# Fitting an antibody to the helices and loops of a RidA family protein

The antibody Fv described here covered a patch of helices and adjoining loops on a RidA family protein from Cyanophyceae. The helices offered aromatic rings among polar and charged side chains, while the loops were largely polar and acidic.

Target sequence: MSQIERLNPTCLFNSIPFGFSQIVKAPAKARLVFIAGQLGEKSNGEPANDFETQVQWSFENLRLALQQANSSPQSVLKITILVVNLNQERLSYISASRREFFGEHKPASTIIPVPRVAGDGMEFEIDAIAIES

Starting design: VH: QVQLVQSGAEVKKPGSSVKVSCKASGGSFMLSPTHWVRQAPGQGLEYLGYIYVLLDKTNYNEKFKGRVTITADKSTSTAYMELSSLRSEDTAVYYCARYNISPSSPQEFYWGQGTMVTVSS VL: DVVMTQSPLSLPVTLGQPASISCRSSQSLIDSIGVNRLYWFQQRPGQSPRRLIYKASDRASGVPDRFSGSGSGTDFTLKISRVEAEDVGVYYCMQRIQSRLTFGQGTKLEIK

Computed backbone of the complex, before any changes:
């Protein structure tokens, strides 16, 4: 069975310390899973109190969504991160959080600064493309 | 729930060092700073510094720079504060404190029970 | 550093009467999502500080409803609607708008 391949050629920026891979190749016959954007909220809609907590709750919601889809963080191919008011402090926090969440199995990643995300007072959103485990 | 349990009281001689531990449970140890604060008898709260494991950062009150070292052990969820070259004016109760960001517990600020350090000859 | 200034520093109160403590910060404590990062702690004699109010106005778990916090930005107030004997102690405000925490000087509440 083919495995997910993560490639980080030396001709590209070294992304590993920041928690993402430059290239991720899915197995030829993998079943794709698309995870909608996850916000920093509890299942009842209760919002997180601050930006750092919103980031952590969004990652936890991503973990839960992956579980429900018979997947896991190590089966994620690509993520997209939407962030309000991106600055160096927020970028560093997001990078550290991404590194911690994915560990050895770093996905491809894009961080996009946006005017707002889909909830009032929300400043962070993350989606994912994964495969079934 | 979030709990911070500190090591026991210590009596030290001037010029020695003390290392106080703070074990965190029920919270996300590495995802927010662990702060150290002290209180001399009859006095207010005095900030020593923090360790933020997620960001690999420490910060120290300049008053104590060179004498205070704050470290952490991720595997045991334990932070440490070491104060060297002890003086009688370092006699105080030493506290750790943390803000909880885990969704499983209230997002509140929590204090350890305190560690009395007495410096006397 | 954010300077936190409490008043009064000593507060003698008759049992059953209200008490009010003021805290002012040298800069706004409102974060990027509109939350005031201002905390109140109660320290009873011989005990560690205990959480009382967070986000300027939210009572911590187990705190009686006679305690309330108000204010925003740079000016904050802790009120006790009806002082009880167990309320004796020192009250501190604290900011968490920066990672380095700073505290008010403390307000000693006594029963007269």
């Amino acid at each position: 069975m083919s495995q997910i391949e993560r490639l980080n050629p030396t001709c590209l920026f070294n992304s590993i310390p920041f928690g993402f891979s430059q290239i991720v190749k899915a197995p030829a016959k993998a079943r794709l899973v698309f995870i909608a954007g996850q916000l920093g909220e509890k299942s009842n809609g209760e919002p997180a109190n601050d930006f750092e907590t919103q980031v952590q709750w969004s990652f936890e919601n991503l973990r839960l969504a992956l579980q429900q889809a018979n997947s896991s963080p190590q089966s994620v191919l690509k993520i997209t991160i939407l962030v309000v008011n991106l600055n160096q402090e927020r970028l560093s926090y997001i990078s550290a959080s991404r590194r911690e969440f994915f560990g050895e199995h770093k996905p491809a990643s894009t961080i996009i600064p946006v005017p707002r995300v889909a909830g009032d007072g929300m400043e962070f959103e993350i989606d994912a493309i994964a495969i079934e485990s | 729930q979030v709990q911070l349990v500190q090591s026991g009281a210590e009596v030290k001689k001037p010029g020695s060092s003390v290392k106080v531990s703070c074990k965190a449970s029920g919270g996300s140890f590495m995802l927010s700073p662990t702060h150290w604060v002290r209180q001399a008898p009859g006095q207010g709260l005095e900030y020593l510094g923090y360790i933020y494991v997620l960001l690999d950062k420490t910060n120290y009150n300049e008053k104590f720079k060179g004498r205070v070292t704050i470290t952490a052990d991720k595997s045991t969820s334990t932070a440490y504060m070491e104060l060297s070259s002890l003086r009688s004016e370092d006699t105080a109760v030493y506290y750790c404190a943390r803000y909880n960001i885990s969704p499983s517990s209230p997002q509140e600020f929590y204090w350890g029970q305190g560690t009395m350090v007495t410096v006397s000859s | 550093d954010v300077v936190m200034t409490q008043s009064p520093l000593s507060l003698p109160v008759t049992l059953g009467q209200p008490a009010s403590i003021s805290c002012r910060s040298s800069q706004s404590l409102i974060d990027s999502i509109g939350v005031n990062r201002l905390y109140w702690f109660q320290q009873r004699p011989g005990q560690s500080p205990r959480r009382l109010i967070y986000k300027a106005s939210d009572r911590a778990s187990g705190v009686p409803d006679r305690f309330s916090g108000s204010g925003s930005g740079t000016d904050f107030t802790l009120k006790i609607s009806r002082v009880e004997a167990e309320d004796v102690g020192v009250y501190y405000c604290m900011q968490r708008i920066q990672s380095r925490l700073t505290f008010g000087q403390g307000t000693k509440l006594e029963i007269k």

Every structure and every effect on binding below was a computational prediction, and none was measured. Antibody residues carry H: for the heavy chain or L: for the light chain, and target residues have no prefix. Numbering is sequential along each chain.

## CDR-L1 and CDR-H2

The first mutant changed L:Ser32 to Arg in CDR-L1, where the serine hydrogen-bonded to Arg90 and Glu123. With this edit, the predicted hold on the target loosened relative to the starting design. The complex could not be placed reliably, but a long, positive side chain may have been a poor neighbor for Arg90.

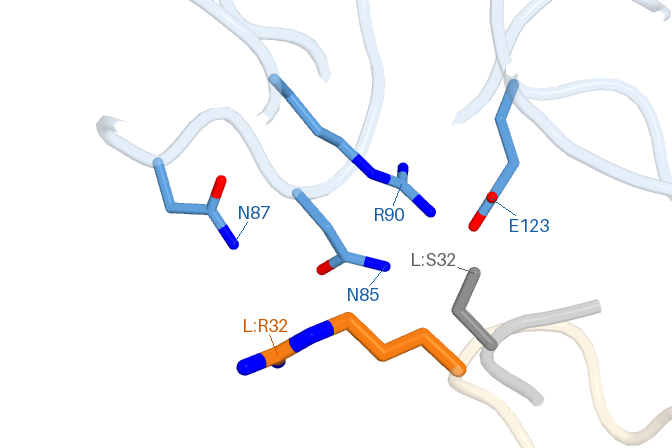
L:Ser32 to Arg is shown near Arg90 and Glu123, with the old side chain gray, the new one orange and target residues blue. The close-ups each come from a single predicted structure, whose polar contacts are dashed; the text goes by what most predictions agree on, which may be fewer bonds.

In CDR-H2, H:Tyr52 to His replaced a ring that rested against Tyr93. What this did to predicted binding was strengthen it, and the edit was carried forward. The histidine still lay against Tyr93. Elsewhere, hydrogen bonds appeared between the H:Leu31 backbone and Tyr93 and between H:Gln107 and Glu46, while L:Ile33 lost contact with Asp50. The smaller ring may have let the heavy chain settle more favorably.

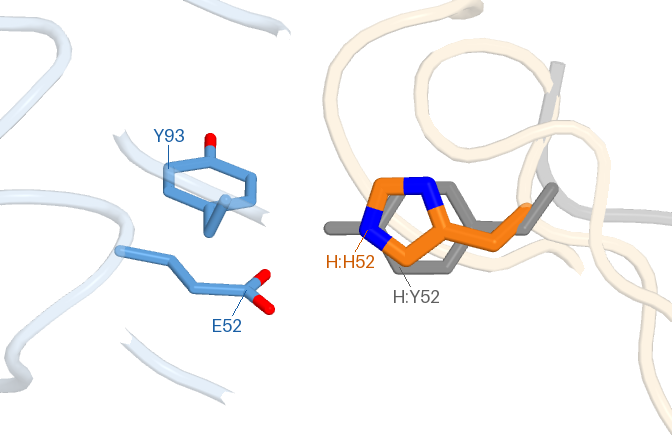
H:Tyr52 to His is shown with Glu52 and Tyr93.

H:His52 to Val then removed the ring that met Tyr93. With this edit, the complex was expected to form far less readily, so histidine stayed. No dependable binding arrangement emerged. A short, branched side chain probably could not replace the flat face that histidine and tyrosine both offered.

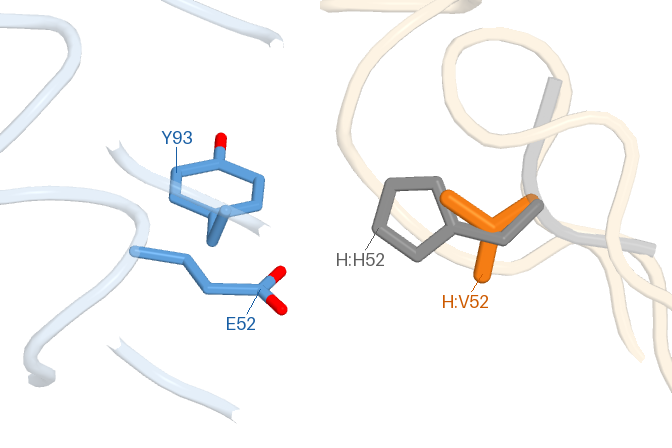
H:His52 to Val is laid onto the earlier design's pose, beside Glu52 and Tyr93.

## The heavy chain around Asn49 and Tyr93

H:Gln107 to Leu altered a well-connected CDR-H3 residue. The glutamine hydrogen-bonded to Glu46, Asn49 and the backbone of Pro47 and Asn49, and nestled against Ala48, Asn49 and Trp57. Modeling suggested that the edit greatly loosened binding versus the best design so far. The mutant's position was uncertain, but leucine's side chain cannot form hydrogen bonds, which likely cost it the grip on this loop.

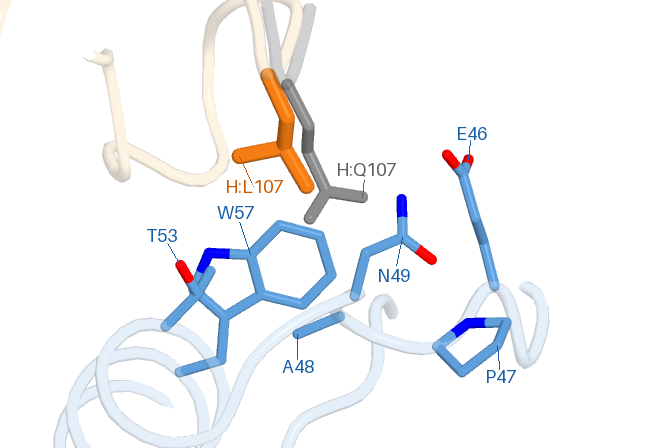
H:Gln107 to Leu is shown with the Glu46 to Asn49 loop and Trp57.

H:Leu55 to Tyr enlarged another CDR-H2 residue touching Tyr93. This mutant was predicted to be a much weaker binder than the best design so far. It had no well-defined pose, perhaps because the ring did not fit where leucine had.

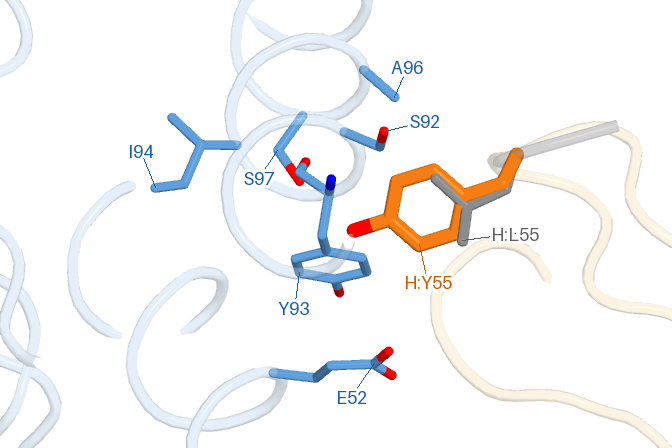
H:Leu55 to Tyr is laid onto the earlier design's pose, near Ser92, Tyr93 and Ala96.

H:Leu55 to Phe put a ring without a hydroxyl at the same Tyr93 contact. With it, the computed hold on the target loosened sharply, and leucine remained. Again the complex was unresolved. Since both rings fared badly, bulk or shape seemed a likelier cause than the hydroxyl.

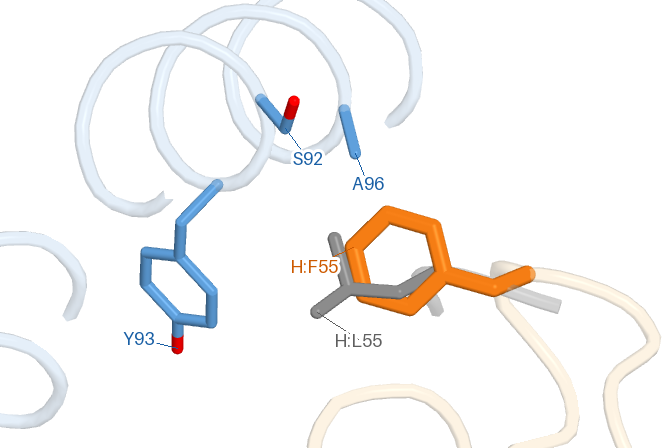
H:Leu55 to Phe is shown with Ser92, Tyr93 and Ala96.

In CDR-H3, H:Tyr99 to Ile replaced a residue that only grazed Asn49, Asp50 and Thr53. Its predicted effect on binding was to weaken it greatly. No trustworthy pose resulted, and the tyrosine's faint contacts did not explain so large a loss. Isoleucine branches next to the backbone and may have disturbed the antibody loop.

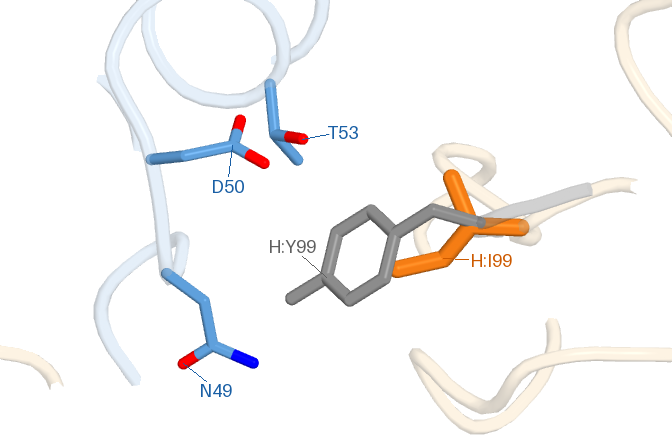
H:Tyr99 to Ile is shown with Asn49, Asp50 and Thr53.

H:Gln107 to Pro exchanged the amide bonded to Glu46, Pro47 and Asn49 for a rigid ring. Once so edited, the binder was expected to form its complex far less readily. Proline touched only Asn49, and H:Pro103 lost its packing and backbone hydrogen bond with Lys42. As with leucine, the missing polar network was a likely cause, possibly compounded by a constrained backbone.

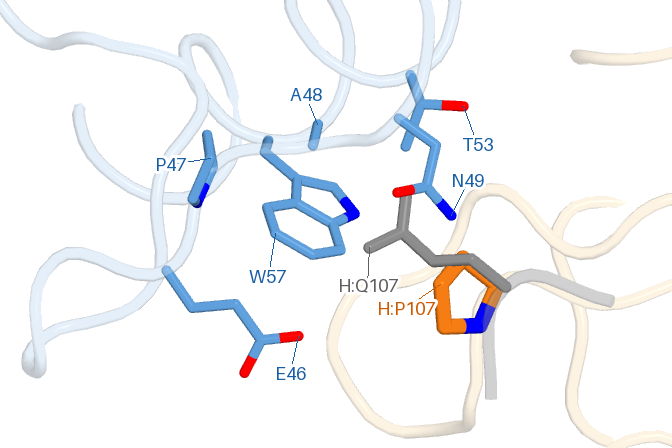
H:Gln107 to Pro is shown with Glu46, Pro47, Asn49 and Trp57.

## Contacts along the target's helices

In CDR-H1, H:Met30 to Ser shortened a side chain that leaned on Glu100. The modeled complex suggested tighter binding than in the best design so far, and serine was kept alongside H:His52. It hardly reached Glu100, and H:Pro103 no longer packed against Lys42, so the contacts did not explain the gain. A small polar residue may simply have suited the acidic neighbor better than a long, greasy one.

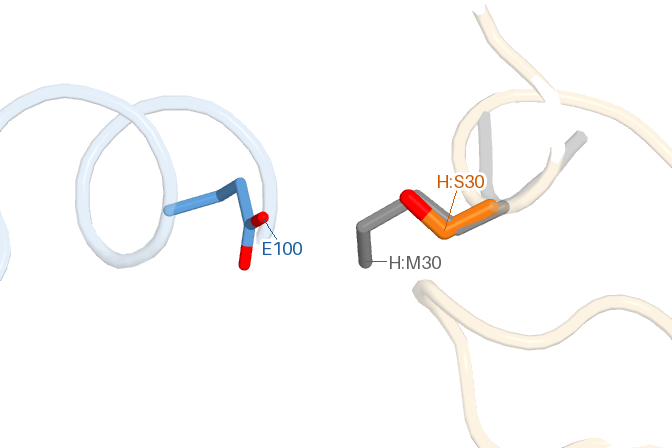
H:Met30 to Ser is shown beside Glu100.

L:Ser32 to Thr added a methyl group to the residue bonded to Arg90 and Glu123. This mutant was about equal to the best design so far in predicted binding and was not adopted. Threonine kept the same hydrogen-bond partners. Together with the arginine result, this suggested a site suited to a small, hydroxyl-bearing side chain.

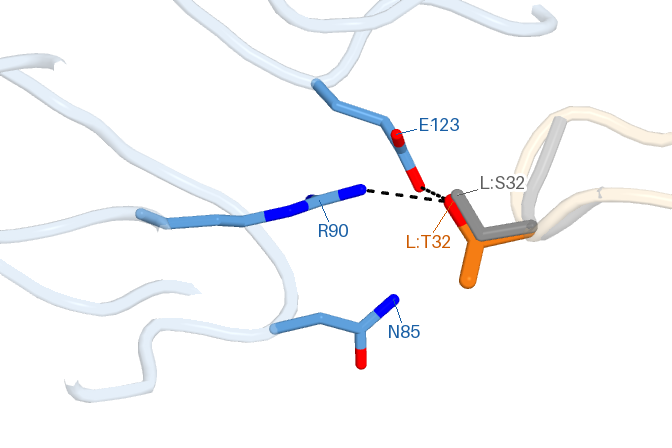
L:Ser32 to Thr is shown with Arg90 and Glu123.

H:Ile101 to Ser changed a CDR-H3 residue that sat against Thr53 and Gln56 and hydrogen-bonded through its backbone to Trp57. With this edit, the modeled hold on the target loosened. Serine kept the Thr53 contact and the backbone bond, but traded packing on Gln56 for a hydrogen bond. That bond, which must compete with water, probably did not repay the lost nonpolar surface.

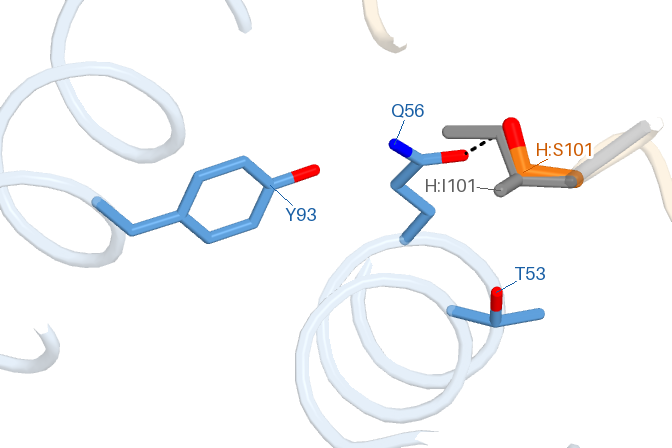
H:Ile101 to Ser is shown with Thr53, Gln56 and Tyr93.

## Both chains at Asn49 and Asp50

L:Asp31 to Asn removed a negative charge from a CDR-L1 residue that brushed Asn49 and Asp50. What the edit did to computed binding was strengthen it, and it joined H:His52 and H:Ser30 in the best design so far. The asparagine hydrogen-bonded to the Asn49 backbone, L:Val35 came against Asn49, and H:His52 gained a hydrogen bond to Glu52. The neutral amide likely relieved repulsion from Asp50 while supplying a hydrogen-bond donor.

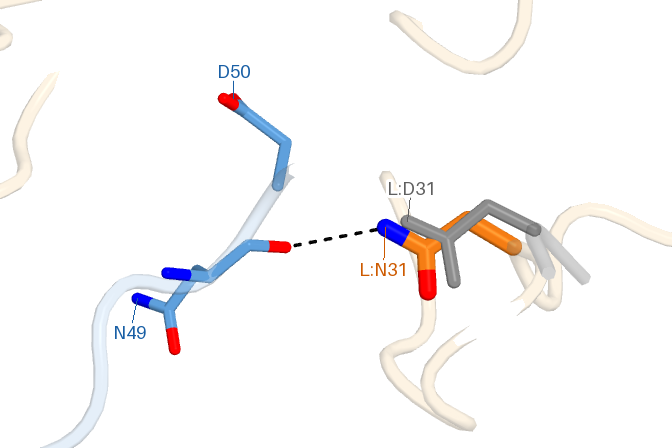
L:Asp31 to Asn is shown with Asn49 and Asp50.

H:Tyr99 to Ala stripped away the ring that skimmed Asn49, Asp50 and Thr53. After this edit, the complex was expected to form about as readily, and tyrosine was retained. Alanine made no consistent target contact, while L:Arg37 gained packing against Asp50. The ring thus seemed dispensable, pointing to isoleucine's shape as the earlier problem, although the two mutants were made on different backgrounds.

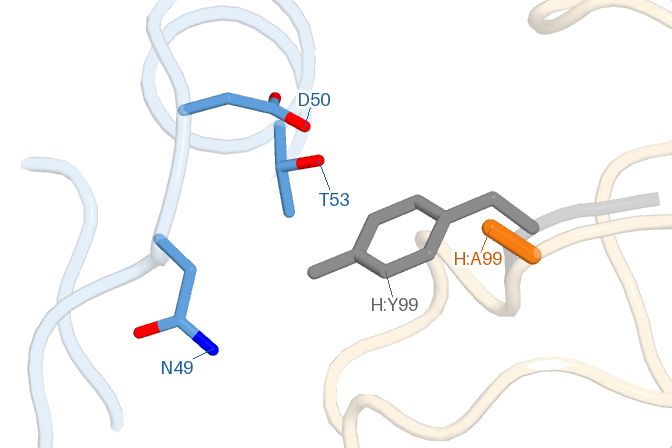
H:Tyr99 to Ala is shown near Asn49, Asp50 and Thr53.

H:Tyr99 to Lys brought a positive charge to the same lightly touched residues. The modeled complex suggested looser binding than in the best design so far. Yet lysine formed a salt bridge with Asp50 and hydrogen bonds to Asn49 and Thr53, and L:Arg37 gained one to the Asn49 backbone. These added contacts did not account for the loss. Pulling a charged group out of water may have cost more than they returned.

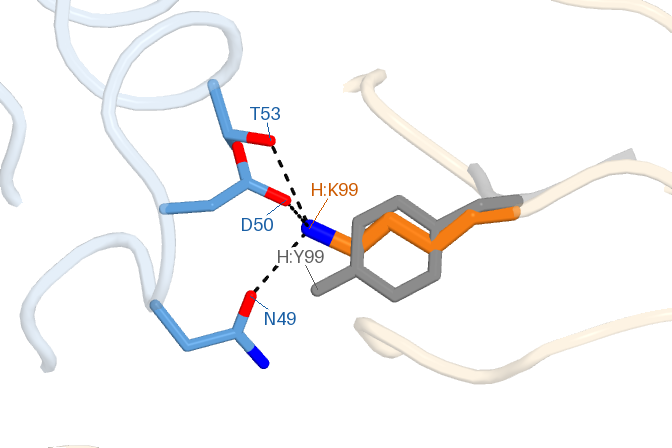
H:Tyr99 to Lys is shown beside Asn49, Asp50 and Thr53.

## The heavy chain at Gln56 and Glu46

H:Leu31 to Gly removed the side chain of a CDR-H1 residue that touched Gln56 and bonded through its backbone to Tyr93. The mutant was predicted to bind much like the best design so far, so leucine stayed. Glycine lost the Gln56 contact but kept the backbone bond. H:Ser30 gained a hydrogen bond to Glu100 as H:His52 lost its bond to Glu52, and these changes may have balanced out.

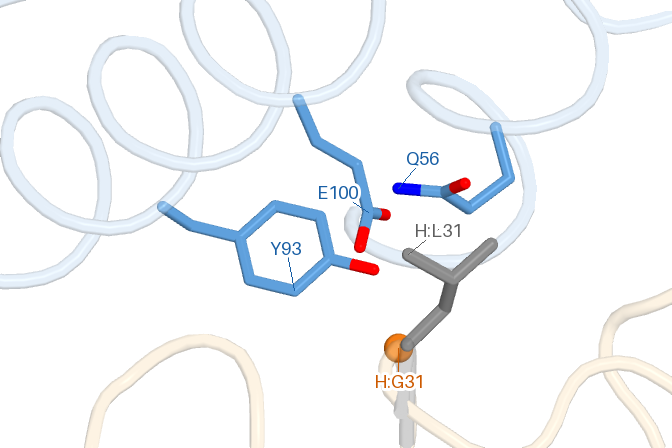
H:Leu31 to Gly is shown with Gln56, Tyr93 and Glu100.

H:Gln107 to Arg placed a longer, charged side chain where glutamine engaged the Glu46 to Asn49 loop and Trp57. With it, the predicted hold on the target loosened. Arginine formed a salt bridge with Glu46, hydrogen-bonded to Asn49 and lay against Asn49 and Trp57. However, the bonds to the loop's backbone and the Ala48 contact disappeared, as did the bond from H:Pro103 to Lys42. A complementary charge apparently could not replace glutamine's fit.

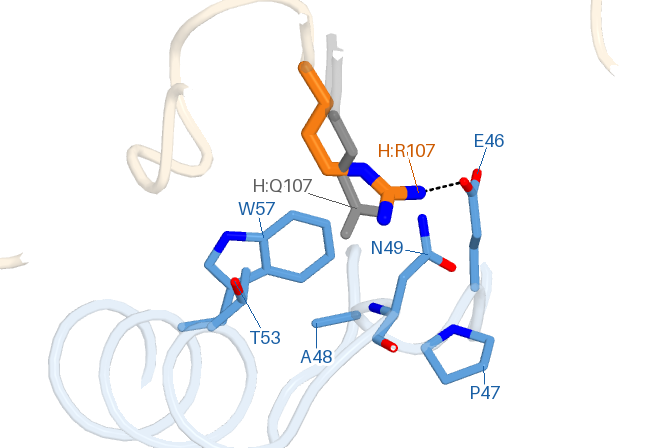
H:Gln107 to Arg is shown with Glu46, Pro47, Ala48, Asn49 and Trp57.

## The interface as a whole

The best design overall combined H:Tyr52 to His, H:Met30 to Ser and L:Asp31 to Asn. Its predicted binding ranked far above that of the start, and its interface was modeled with confidence.

Final design: VH: QVQLVQSGAEVKKPGSSVKVSCKASGGSFSLSPTHWVRQAPGQGLEYLGYIHVLLDKTNYNEKFKGRVTITADKSTSTAYMELSSLRSEDTAVYYCARYNISPSSPQEFYWGQGTMVTVSS VL: DVVMTQSPLSLPVTLGQPASISCRSSQSLINSIGVNRLYWFQQRPGQSPRRLIYKASDRASGVPDRFSGSGSGTDFTLKISRVEAEDVGVYYCMQRIQSRLTFGQGTKLEIK

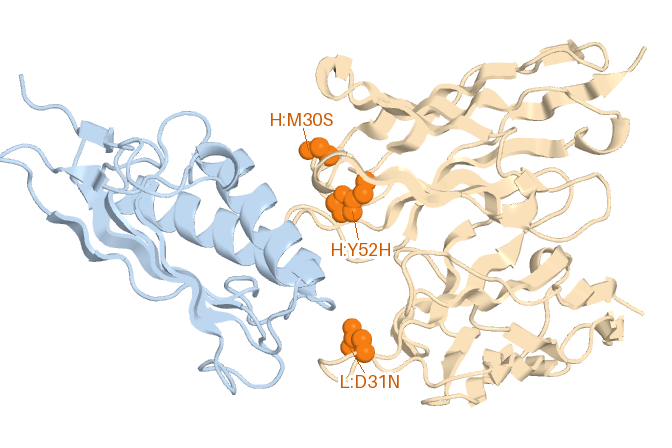
The whole final complex is shown with the target pale blue, the binder pale orange and the side chains that differ from the start as orange spheres.

On the target's loops, the predictions favored neutral amides that could reach the backbone: glutamine at H:107 and asparagine at L:31. Serine or threonine at L:32 suited Arg90 and Glu123. Salt bridges from L:Arg37 and L:Arg96 to Asp50, and from H:Lys74 to Glu100, also appeared in the final model, though those positions were never varied.

On the helices, the predictions favored histidine at H:52 and leucine at H:55 against Tyr93, nonpolar isoleucine at H:101 against Thr53 and Gln56, and a small polar serine at H:30. The side chains of H:Leu31 and H:Tyr99 could be trimmed with little predicted effect.

The predictions argued against aromatic rings at H:55, valine at H:52, serine at H:101, isoleucine or lysine at H:99, an acid at L:31, arginine at L:32 and every replacement tried for H:Gln107. Although this surface was acidic, each added positive charge lowered predicted binding, even when it made a salt bridge.